Biochemist: The target is an addiction module antitoxin from the Microgenomates group, with this sequence: MKLNISRSAQKDLDRIENEVVLRISTKIYQLPQNPYPAGSQKLGGNKGYRIRISKYRVIYTIDKAGKLITITKVGHRKEVYR

The starting nanobody, numbered sequentially along its chain, is: QVQLVESGGGLVQAGGSLRLSCVVSGSISSNYLMGWYRQAPGKQRELVAAILSSGTADYVDSVKGRFTISKDNAKKTVYLQMNSLKPEDTADYFCNLILFRRLVGGVWGQGTQVTVSS

In silico complex, binder last:
Amino acid sequence: MKLNISRSAQKDLDRIENEVVLRISTKIYQLPQNPYPAGSQKLGGNKGYRIRISKYRVIYTIDKAGKLITITKVGHRKEVYR
Amino acid sequence: QVQLVESGGGLVQAGGSLRLSCVVSGSISSNYLMGWYRQAPGKQRELVAAILSSGTADYVDSVKGRFTISKDNAKKTVYLQMNSLKPEDTADYFCNLILFRRLVGGVWGQGTQVTVSS
Repeated sequence: MKLNISRSAQKDLDRIENEVVLRISTKIYQLPQNPYPAGSQKLGGNKGYRIRISKYRVIYTIDKAGKLITITKVGHRKEVYR
Repeated sequence: QVQLVESGGGLVQAGGSLRLSCVVSGSISSNYLMGWYRQAPGKQRELVAAILSSGTADYVDSVKGRFTISKDNAKKTVYLQMNSLKPEDTADYFCNLILFRRLVGGVWGQGTQVTVSS
């Protein structure tokens, strides 16, 4: 499968400190080979999937027909609550 | 204009060690992410390890404790020290450079083959 990062998710990543972005990046770069890692959660309403990385959450969608994974949002757990 | 050249691959027995090198030519920004990836025959290319321009590194679980990514800024080189090699580590190894916060059109090297015999 191929990986895409949405414009919105890119803006989210730009606001996060470098070491955290590294940890997030290494997890999202593994999604093409393992789209449903341990601890992933399916979100309702066709909103995609969520994984947790420390205090952060990554939202992504899977287009099985196009073999494409899109990262749609990256946020701190407190910001996602708002 | 940036080019990456891998070297250091070869044939080694299980339990052995190799050090891969990735030499960067051309101009690079001060804020980059470099990584090592591998591709076994018939498999998708997969991440192995990544390193920031600052020197901070991360690894996939399958290589933690066995592989070390490092860099030498003066030589514009990123290394992958591979210890305790296993037959399942057999693959083409590629280095990749991307602008850390703008992941568009990253640069890949041509690869270096690592073969681990039992």

Structural biologist: All structures and binding effects here are model predictions, so experiments might show something different.

Biochemist: Which way is binding predicted to move with R101H in the binder's CDR3?

Structural biologist: Downward, so the starting design remains the baseline. The arginine hydrogen-bonds to target N18 and the backbone of L13 and I16, while its own backbone bonds to target Q10. Histidine trades all that for packing and a hydrogen bond with target D14, probably because it lacks the reach. Binder E46 also loses contact with target Q33.

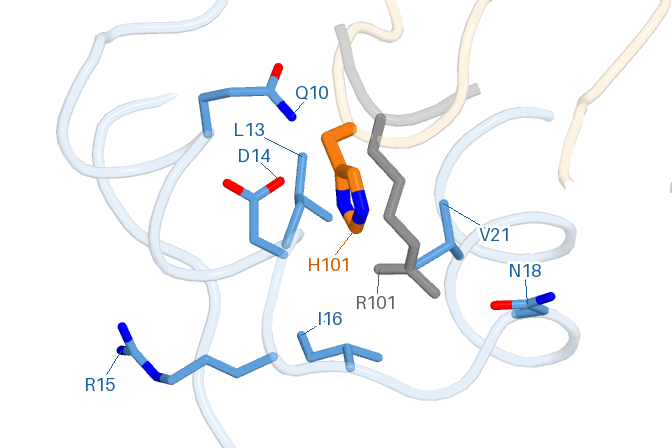
R101H near target Q10, L13, D14, I16 and N18, with the old side chain gray, the new one orange and target residues blue. These views use one predicted model apiece and draw its polar contacts as dashes; the text follows the consensus of the predictions, so the two can differ.

Biochemist: Is L52N, in CDR2, expected to be favourable?

Structural biologist: No, strongly unfavourable, and it is dropped. The leucine lies against target N18 and L22, whereas the variant has no reliable predicted placement. I infer that a polar amide is a poor partner for the greasy side chain of target L22.

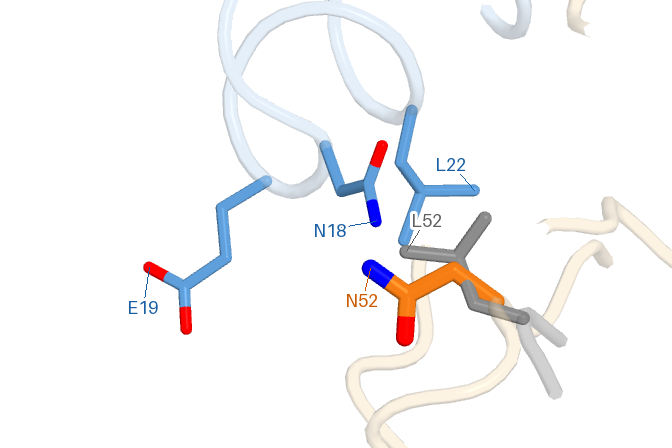
L52N beside target N18, E19 and L22.

Biochemist: Up, down or flat: predicted binding after D58N/R101L?

Structural biologist: Far down, and the baseline stands. Binder D58, in CDR2, rests on target L22 and T26 and hydrogen-bonds to T26. Asparagine removes its charge, while leucine at 101 cannot make the arginine's side-chain hydrogen bonds. The complex is too uncertain to show new contacts, and either mutation could be responsible.

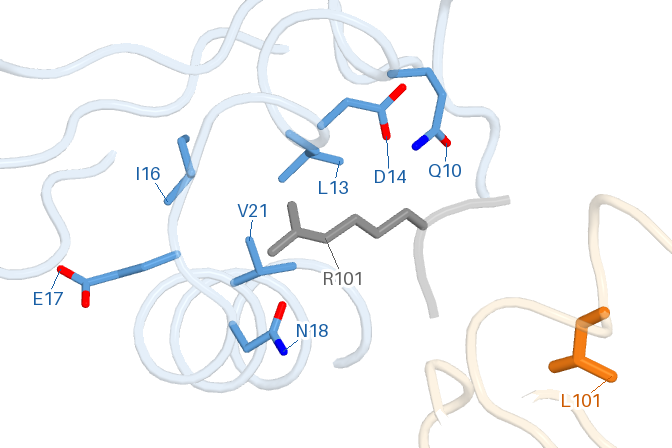
R101L, laid onto the earlier design's pose, near target Q10, L13, I16 and N18.

Biochemist: Would swapping the baseline for the CDR3 variant F100Y improve predicted binding?

Structural biologist: No, it is a setback, and we leave it. Phenylalanine touches target N18 and V21. Tyrosine keeps N18 and adds a hydrogen bond to it, but loses V21. A new hydrogen bond need not be a net gain, since polar groups give up water to form it.

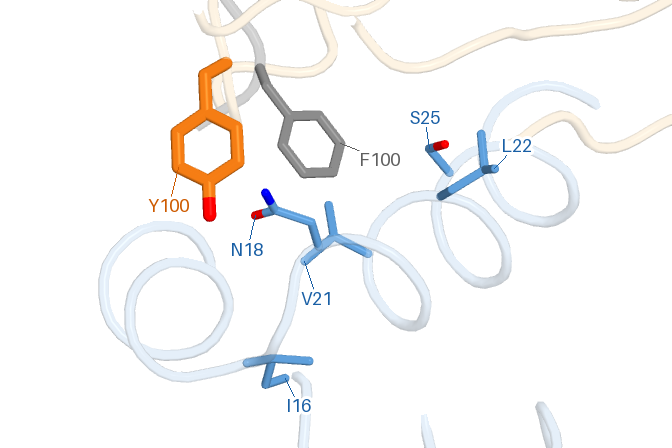
F100Y near target N18, V21 and L22.

Biochemist: Assume T56S/R101K is introduced. Is binding predicted to drop?

Structural biologist: No, it is predicted to rise, and this becomes the baseline. In CDR2, threonine's packing on target E19 and L22 gives way to a serine hydrogen bond with E19. Lysine keeps the backbone bond to target Q10, bonds to the backbone of target D14 and I16, and leans on V21. A long, positive side chain plausibly suits those backbone oxygens, though the pair shares the credit.

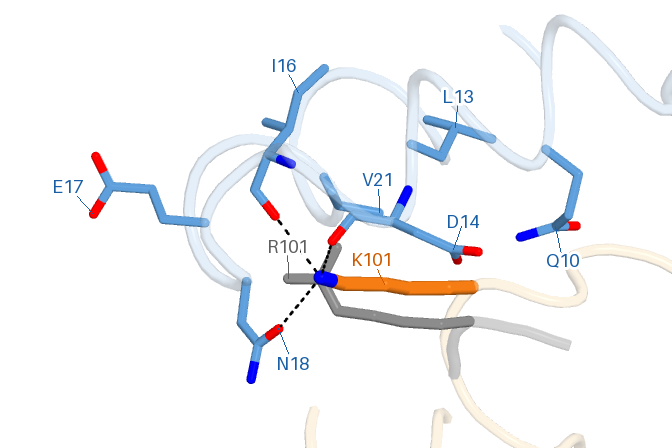
R101K among target Q10, D14, I16 and V21.

Biochemist: Characterise the predicted outcome of F100Y/K101Y.

Structural biologist: Impaired binding, so neither is kept. Neither tyrosine holds a steady contact, giving up the phenylalanine's packing on target N18 and V21 and the lysine's hydrogen bonds. Binder L103 also loses its packing on target I5 and L13 and its backbone bond to Y29, which suggests that this stretch of CDR3 pulls away.

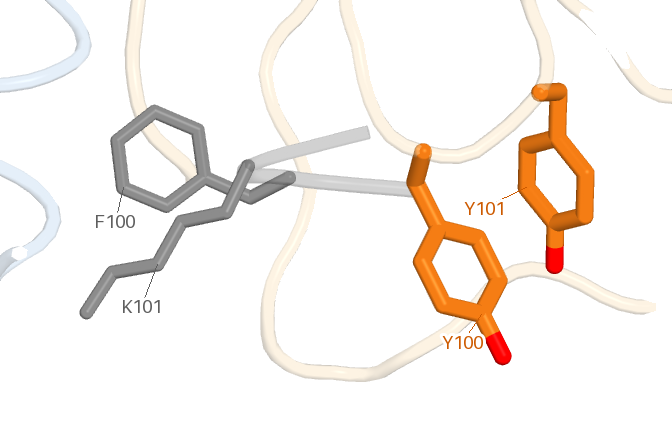
F100Y/K101Y, with the old binder laid onto the new pose and no target residue close enough to draw.

Biochemist: In which direction does I98M/L103V, both in CDR3, send predicted binding?

Structural biologist: Downward, leaving the baseline unchanged. Methionine packs against target Y29, which isoleucine only grazes, and binder N31 gains a hydrogen bond to target N18. But valine at 103 keeps none of leucine's contacts with target I5, L13 and Y29, and binder V104 leaves target L3. Valine may be too short for this hydrophobic patch, though it isn't tested alone.

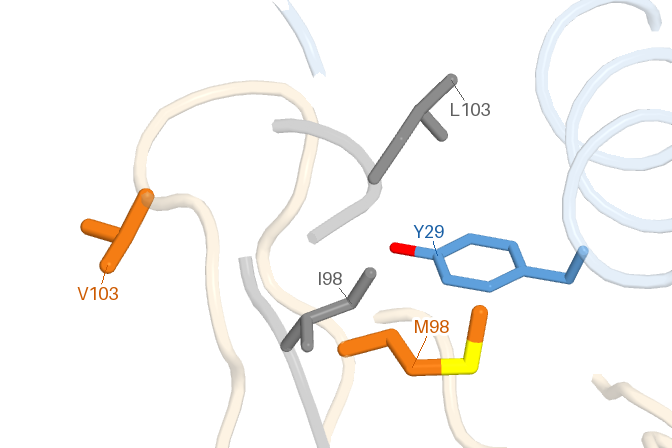
I98M/L103V near target Y29, with the old binder laid onto the new pose.

Biochemist: Could you say whether N31K/D58P is predicted to be favourable?

Structural biologist: It is very unfavourable and is discarded, with no trustworthy pose to inspect. Binder N31, in CDR1, only brushes target N18, but D58 in this baseline forms a salt bridge with target R23 besides its hydrogen bond to T26. Proline can supply neither and constrains the backbone. That makes it a suspect, without clearing the lysine.

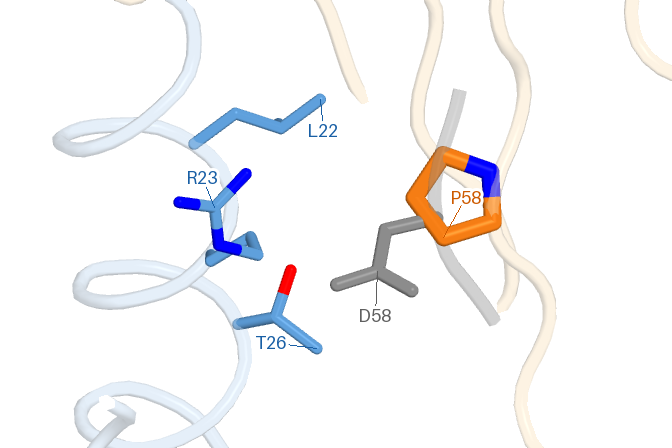
D58P beside target L22, R23 and T26.

Biochemist: After A50R/K101Y, is predicted binding up, down or flat?

Structural biologist: Sharply down, so we keep the baseline. Binder A50, in CDR2, sits just within reach of target L22, where a bulky, charged arginine may not fit. Tyrosine also removes the lysine's amino group from the backbone of target D14 and I16. Both explanations are inferences, as the variant settles into no dependable pose.

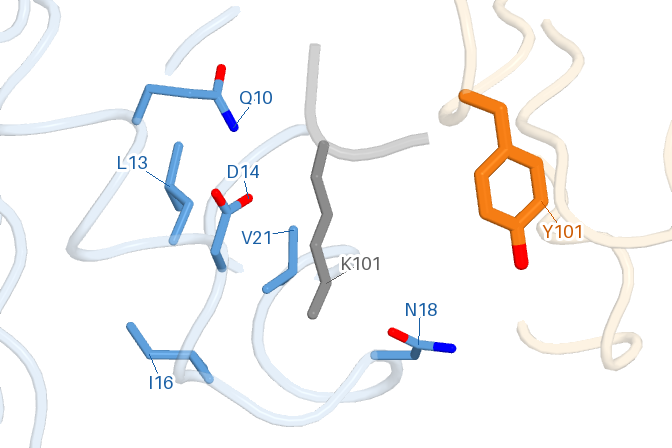
K101Y, laid onto the earlier design's pose, near target Q10, D14, I16 and V21.

Biochemist: Would L52I/L99E be a predicted improvement on the baseline?

Structural biologist: Yes, and both mutations carry forward. Isoleucine covers target N18 and L22 as leucine does, preserving the hydrophobic contact with a different branching. CDR3 position 99 has no lasting target contact before or after. Binder F100 now reaches target L22, and framework Q44 meets target Q33. The fit may be subtly better, but the contacts don't reveal which mutation helps.

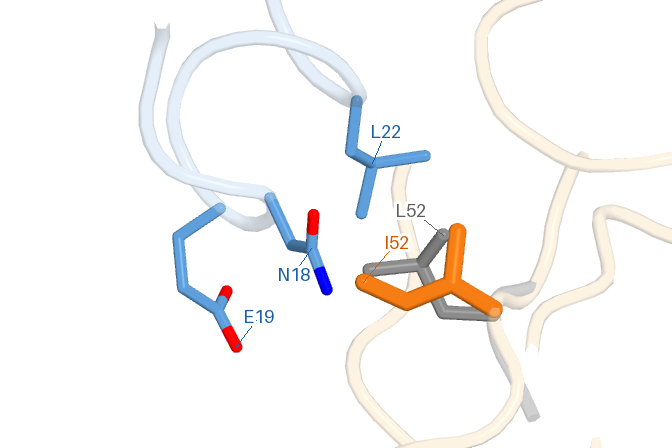
L52I beside target N18, E19 and L22.

Biochemist: Suppose we introduce S56H/L103Y. Is binding predicted to fall?

Structural biologist: Yes, and the pair is set aside. Histidine touches target E19 without the serine's hydrogen bond. Tyrosine still packs against target I5, L13 and Y29 and adds a hydrogen bond to S25, but loses leucine's backbone bond to Y29. The binder's K101 backbone bond to target Q10 and Q44 contact with target Q33 go too. The larger rings may be nudging their neighbours out of place.

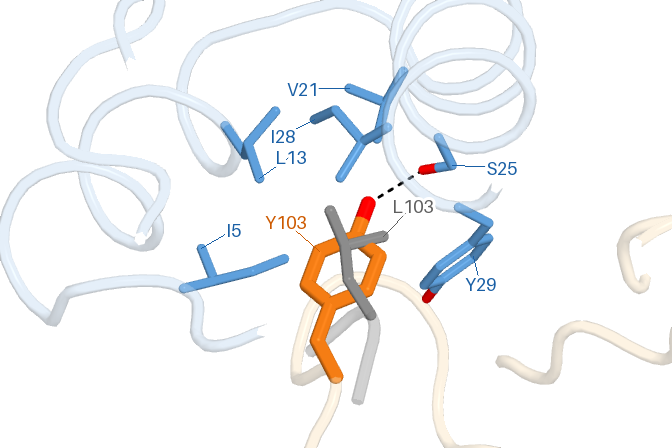
L103Y among target I5, L13, S25 and Y29.

Biochemist: How would you describe the predicted effect of F100V/K101Y?

Structural biologist: Weaker binding, so the baseline holds. Valine retains target N18 and V21 but not L22. Tyrosine merely skims target N18, replacing lysine's bonds to Q10, D14, I16 and N18. Binder N31 and L33 pick up packing, while the framework loses contacts with target T26 and Q33. Every variant with tyrosine at 101 has fared worse, though always alongside another mutation.

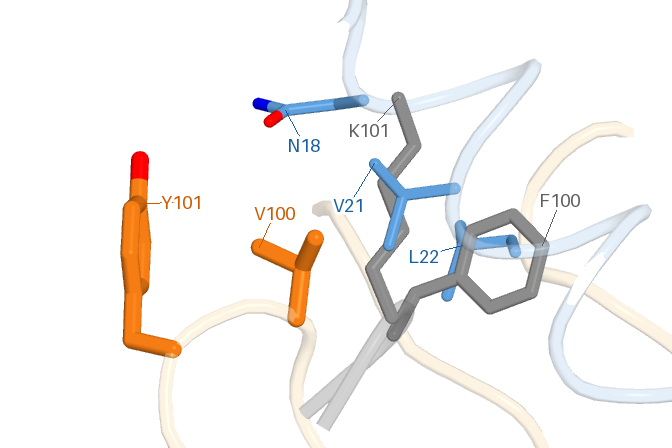
F100V/K101Y near target N18, V21 and L22, with the old binder laid onto the new pose.

Biochemist: Where does predicted binding go with D58A/F100L?

Structural biologist: Nowhere much; it stays about level, and the pair isn't adopted. Alanine still touches target L22 and T26, without the salt bridge to R23 or the hydrogen bond to T26. Leucine keeps target N18 and V21 but loses L22. Among other shifts, binder N31 bonds to target N18 while K101 lets go of it. So the aspartate is not indispensable here, although one mutation may offset the other.

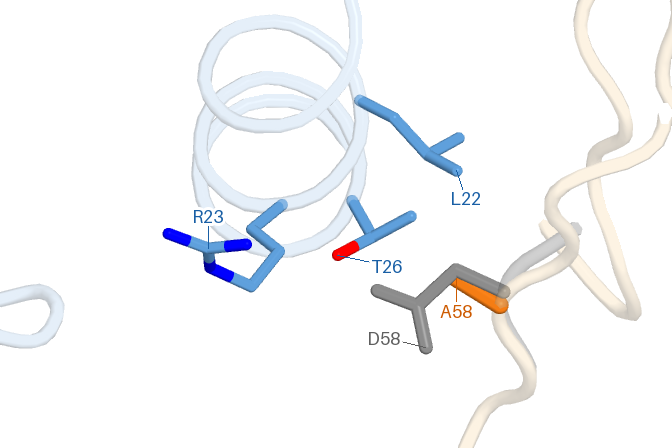
D58A beside target L22, R23 and T26.

Biochemist: Do the predictions count S54E/D58I, both in CDR2, as favourable?

Structural biologist: No, as heavily unfavourable, and we move on without it. Serine hydrogen-bonds to target E19, whereas glutamate bonds to target N18, perhaps repelled by E19's like charge. Isoleucine touches target L22 and T26 but drops the aspartate's polar bonds. Binder Q44, I52 and V60 lose contacts too. Since alanine at 58 was tolerated in its pair, isoleucine's bulk or the new glutamate may matter more than the missing salt bridge.

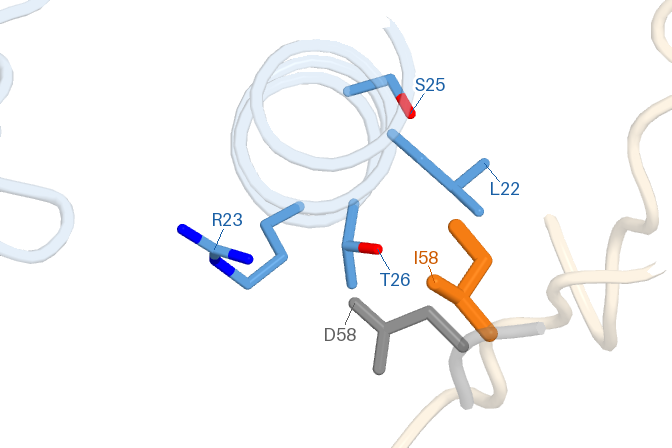
D58I beside target L22, R23 and T26.

Biochemist: Up, down or flat in the model for D58Q/R102N?

Structural biologist: Down by a lot, so the baseline stays. Glutamine is longer than aspartate and has no charge to pair with target R23. Binder R102, in CDR3, has only glancing contact with target I5 and Q10. With no credible pose for the variant, I can't tell which substitution does the damage.

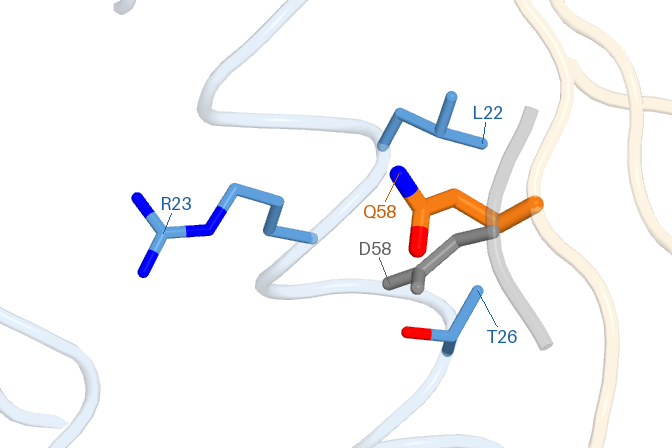
D58Q beside target L22, R23 and T26.

Biochemist: Would replacing the baseline with I98L improve predicted binding?

Structural biologist: No, it is a lateral change, and isoleucine stays. Either side chain only just reaches target Y29. Exchanging similar hydrophobic residues at the margin of the interface seems to matter little.

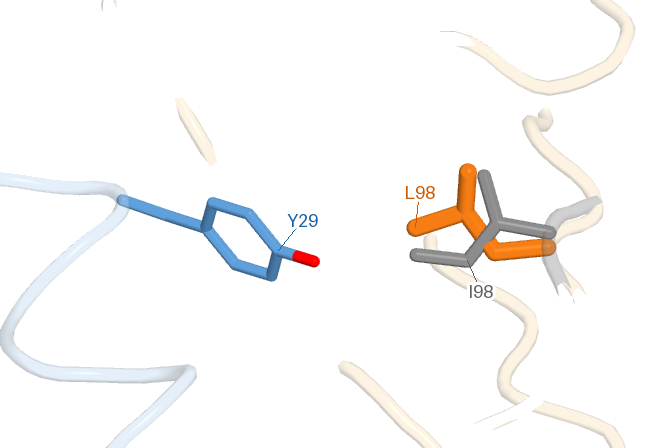
I98L near target Y29.

Biochemist: Assume I52E. Is binding expected to drop?

Structural biologist: Yes, so it is not retained. Glutamate keeps contact with target L22 but loses N18, although binder K101 gains packing on target D14. A charge is probably costly against a leucine and near the acidic target E19. Together with L52N, this suggests that position 52 needs a hydrophobic side chain.

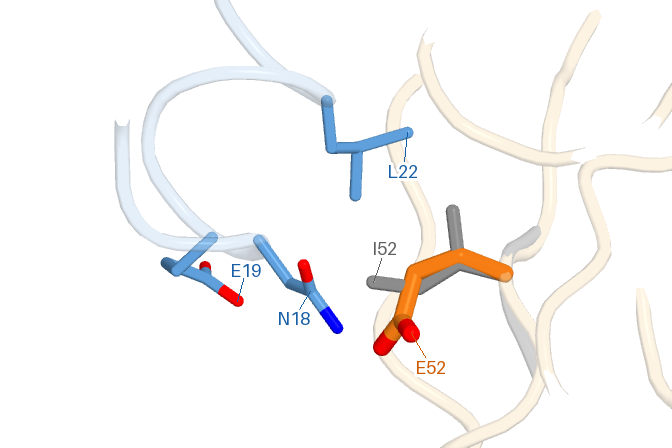
I52E beside target N18, E19 and L22.

Biochemist: Characterise predicted binding after F100D.

Structural biologist: Improved, and this is the new baseline. Aspartate gives up the ring's packing on target N18, V21 and L22 and scarcely touches target D14. Meanwhile binder N31 bonds to target N18 as K101 releases it, binder L33 meets target L22, and I52 reaches target E19. Removing the ring may let CDR1 and CDR2 settle closer, but the aspartate's own contacts don't explain the gain.

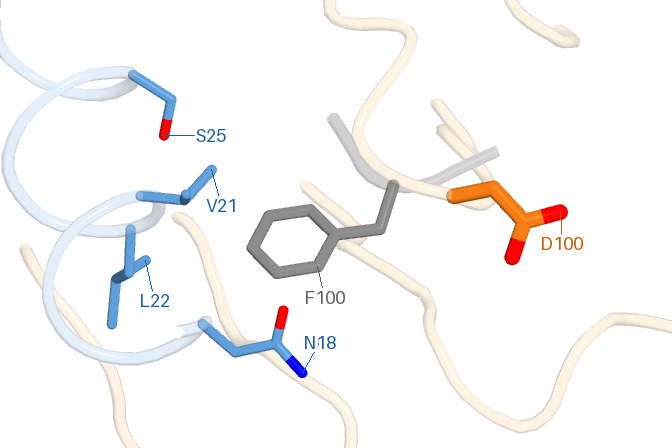
F100D near target N18, V21 and L22.

Biochemist: Which direction does predicted binding take with L103Y alone on this baseline?

Structural biologist: Steeply downward, so leucine stays. It nestles among target I5, L13, V21, S25 and Y29, with a backbone bond to Y29. Tyrosine touches only target Q10, and the whole pose shifts. Binder L33 and L47 find new contacts, but R45 loses its backbone bond to target Q33, L47 leaves T26, and I52 leaves N18. The ring fitted into this patch in the S56H/L103Y trial, yet that variant also lost ground, so leucine's size and shape seem better suited.

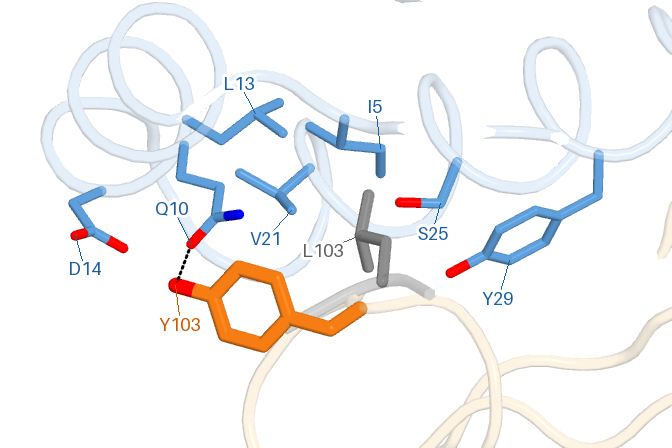
L103Y near target I5, Q10, L13, V21, S25 and Y29.

Biochemist: Which design is best overall?

Structural biologist: The one carrying L52I/T56S/L99E/F100D/R101K, which has a confidently modelled interface and is predicted to bind far better than the start: QVQLVESGGGLVQAGGSLRLSCVVSGSISSNYLMGWYRQAPGKQRELVAAIISSGSADYVDSVKGRFTISKDNAKKTVYLQMNSLKPEDTADYFCNLIEDKRLVGGVWGQGTQVTVSS

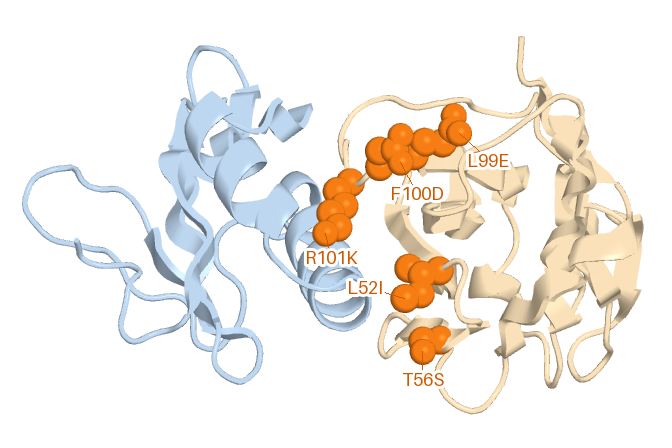
The whole final complex, with the target pale blue, the binder pale orange and side chains that differ from the start as orange spheres.

Biochemist: So what does this target want from a binder?

Structural biologist: In CDR3, the predictions favor leucine at 103, filling the patch around target I5, L13, V21 and Y29, with binder V104 alongside on target L3, N4 and I5. They favor a long, positive side chain at 101, here lysine, reaching the backbone of target D14 and I16. At 100, aspartate does better than an aromatic ring, for reasons that remain uncertain.

In CDR2, they favor isoleucine or leucine at 52 against target L22, and small hydroxyl side chains at 54 and 56 for target E19. Aspartate at 58 pairs with target R23 and T26, and alanine is the only replacement tolerated there, though all were tried in pairs. CDR1 contributes N31 at target N18 and L33 at target L22, while framework Q44, R45, L47 and V60 hold target M1, Q33, T26, Y29 and Q30.

The predictions argue against polar residues at 52, histidine at 101, and tyrosine at 100 or 103. From paired mutations only, they also caution against leucine or tyrosine at 101, valine at 103, and larger side chains or proline at 58.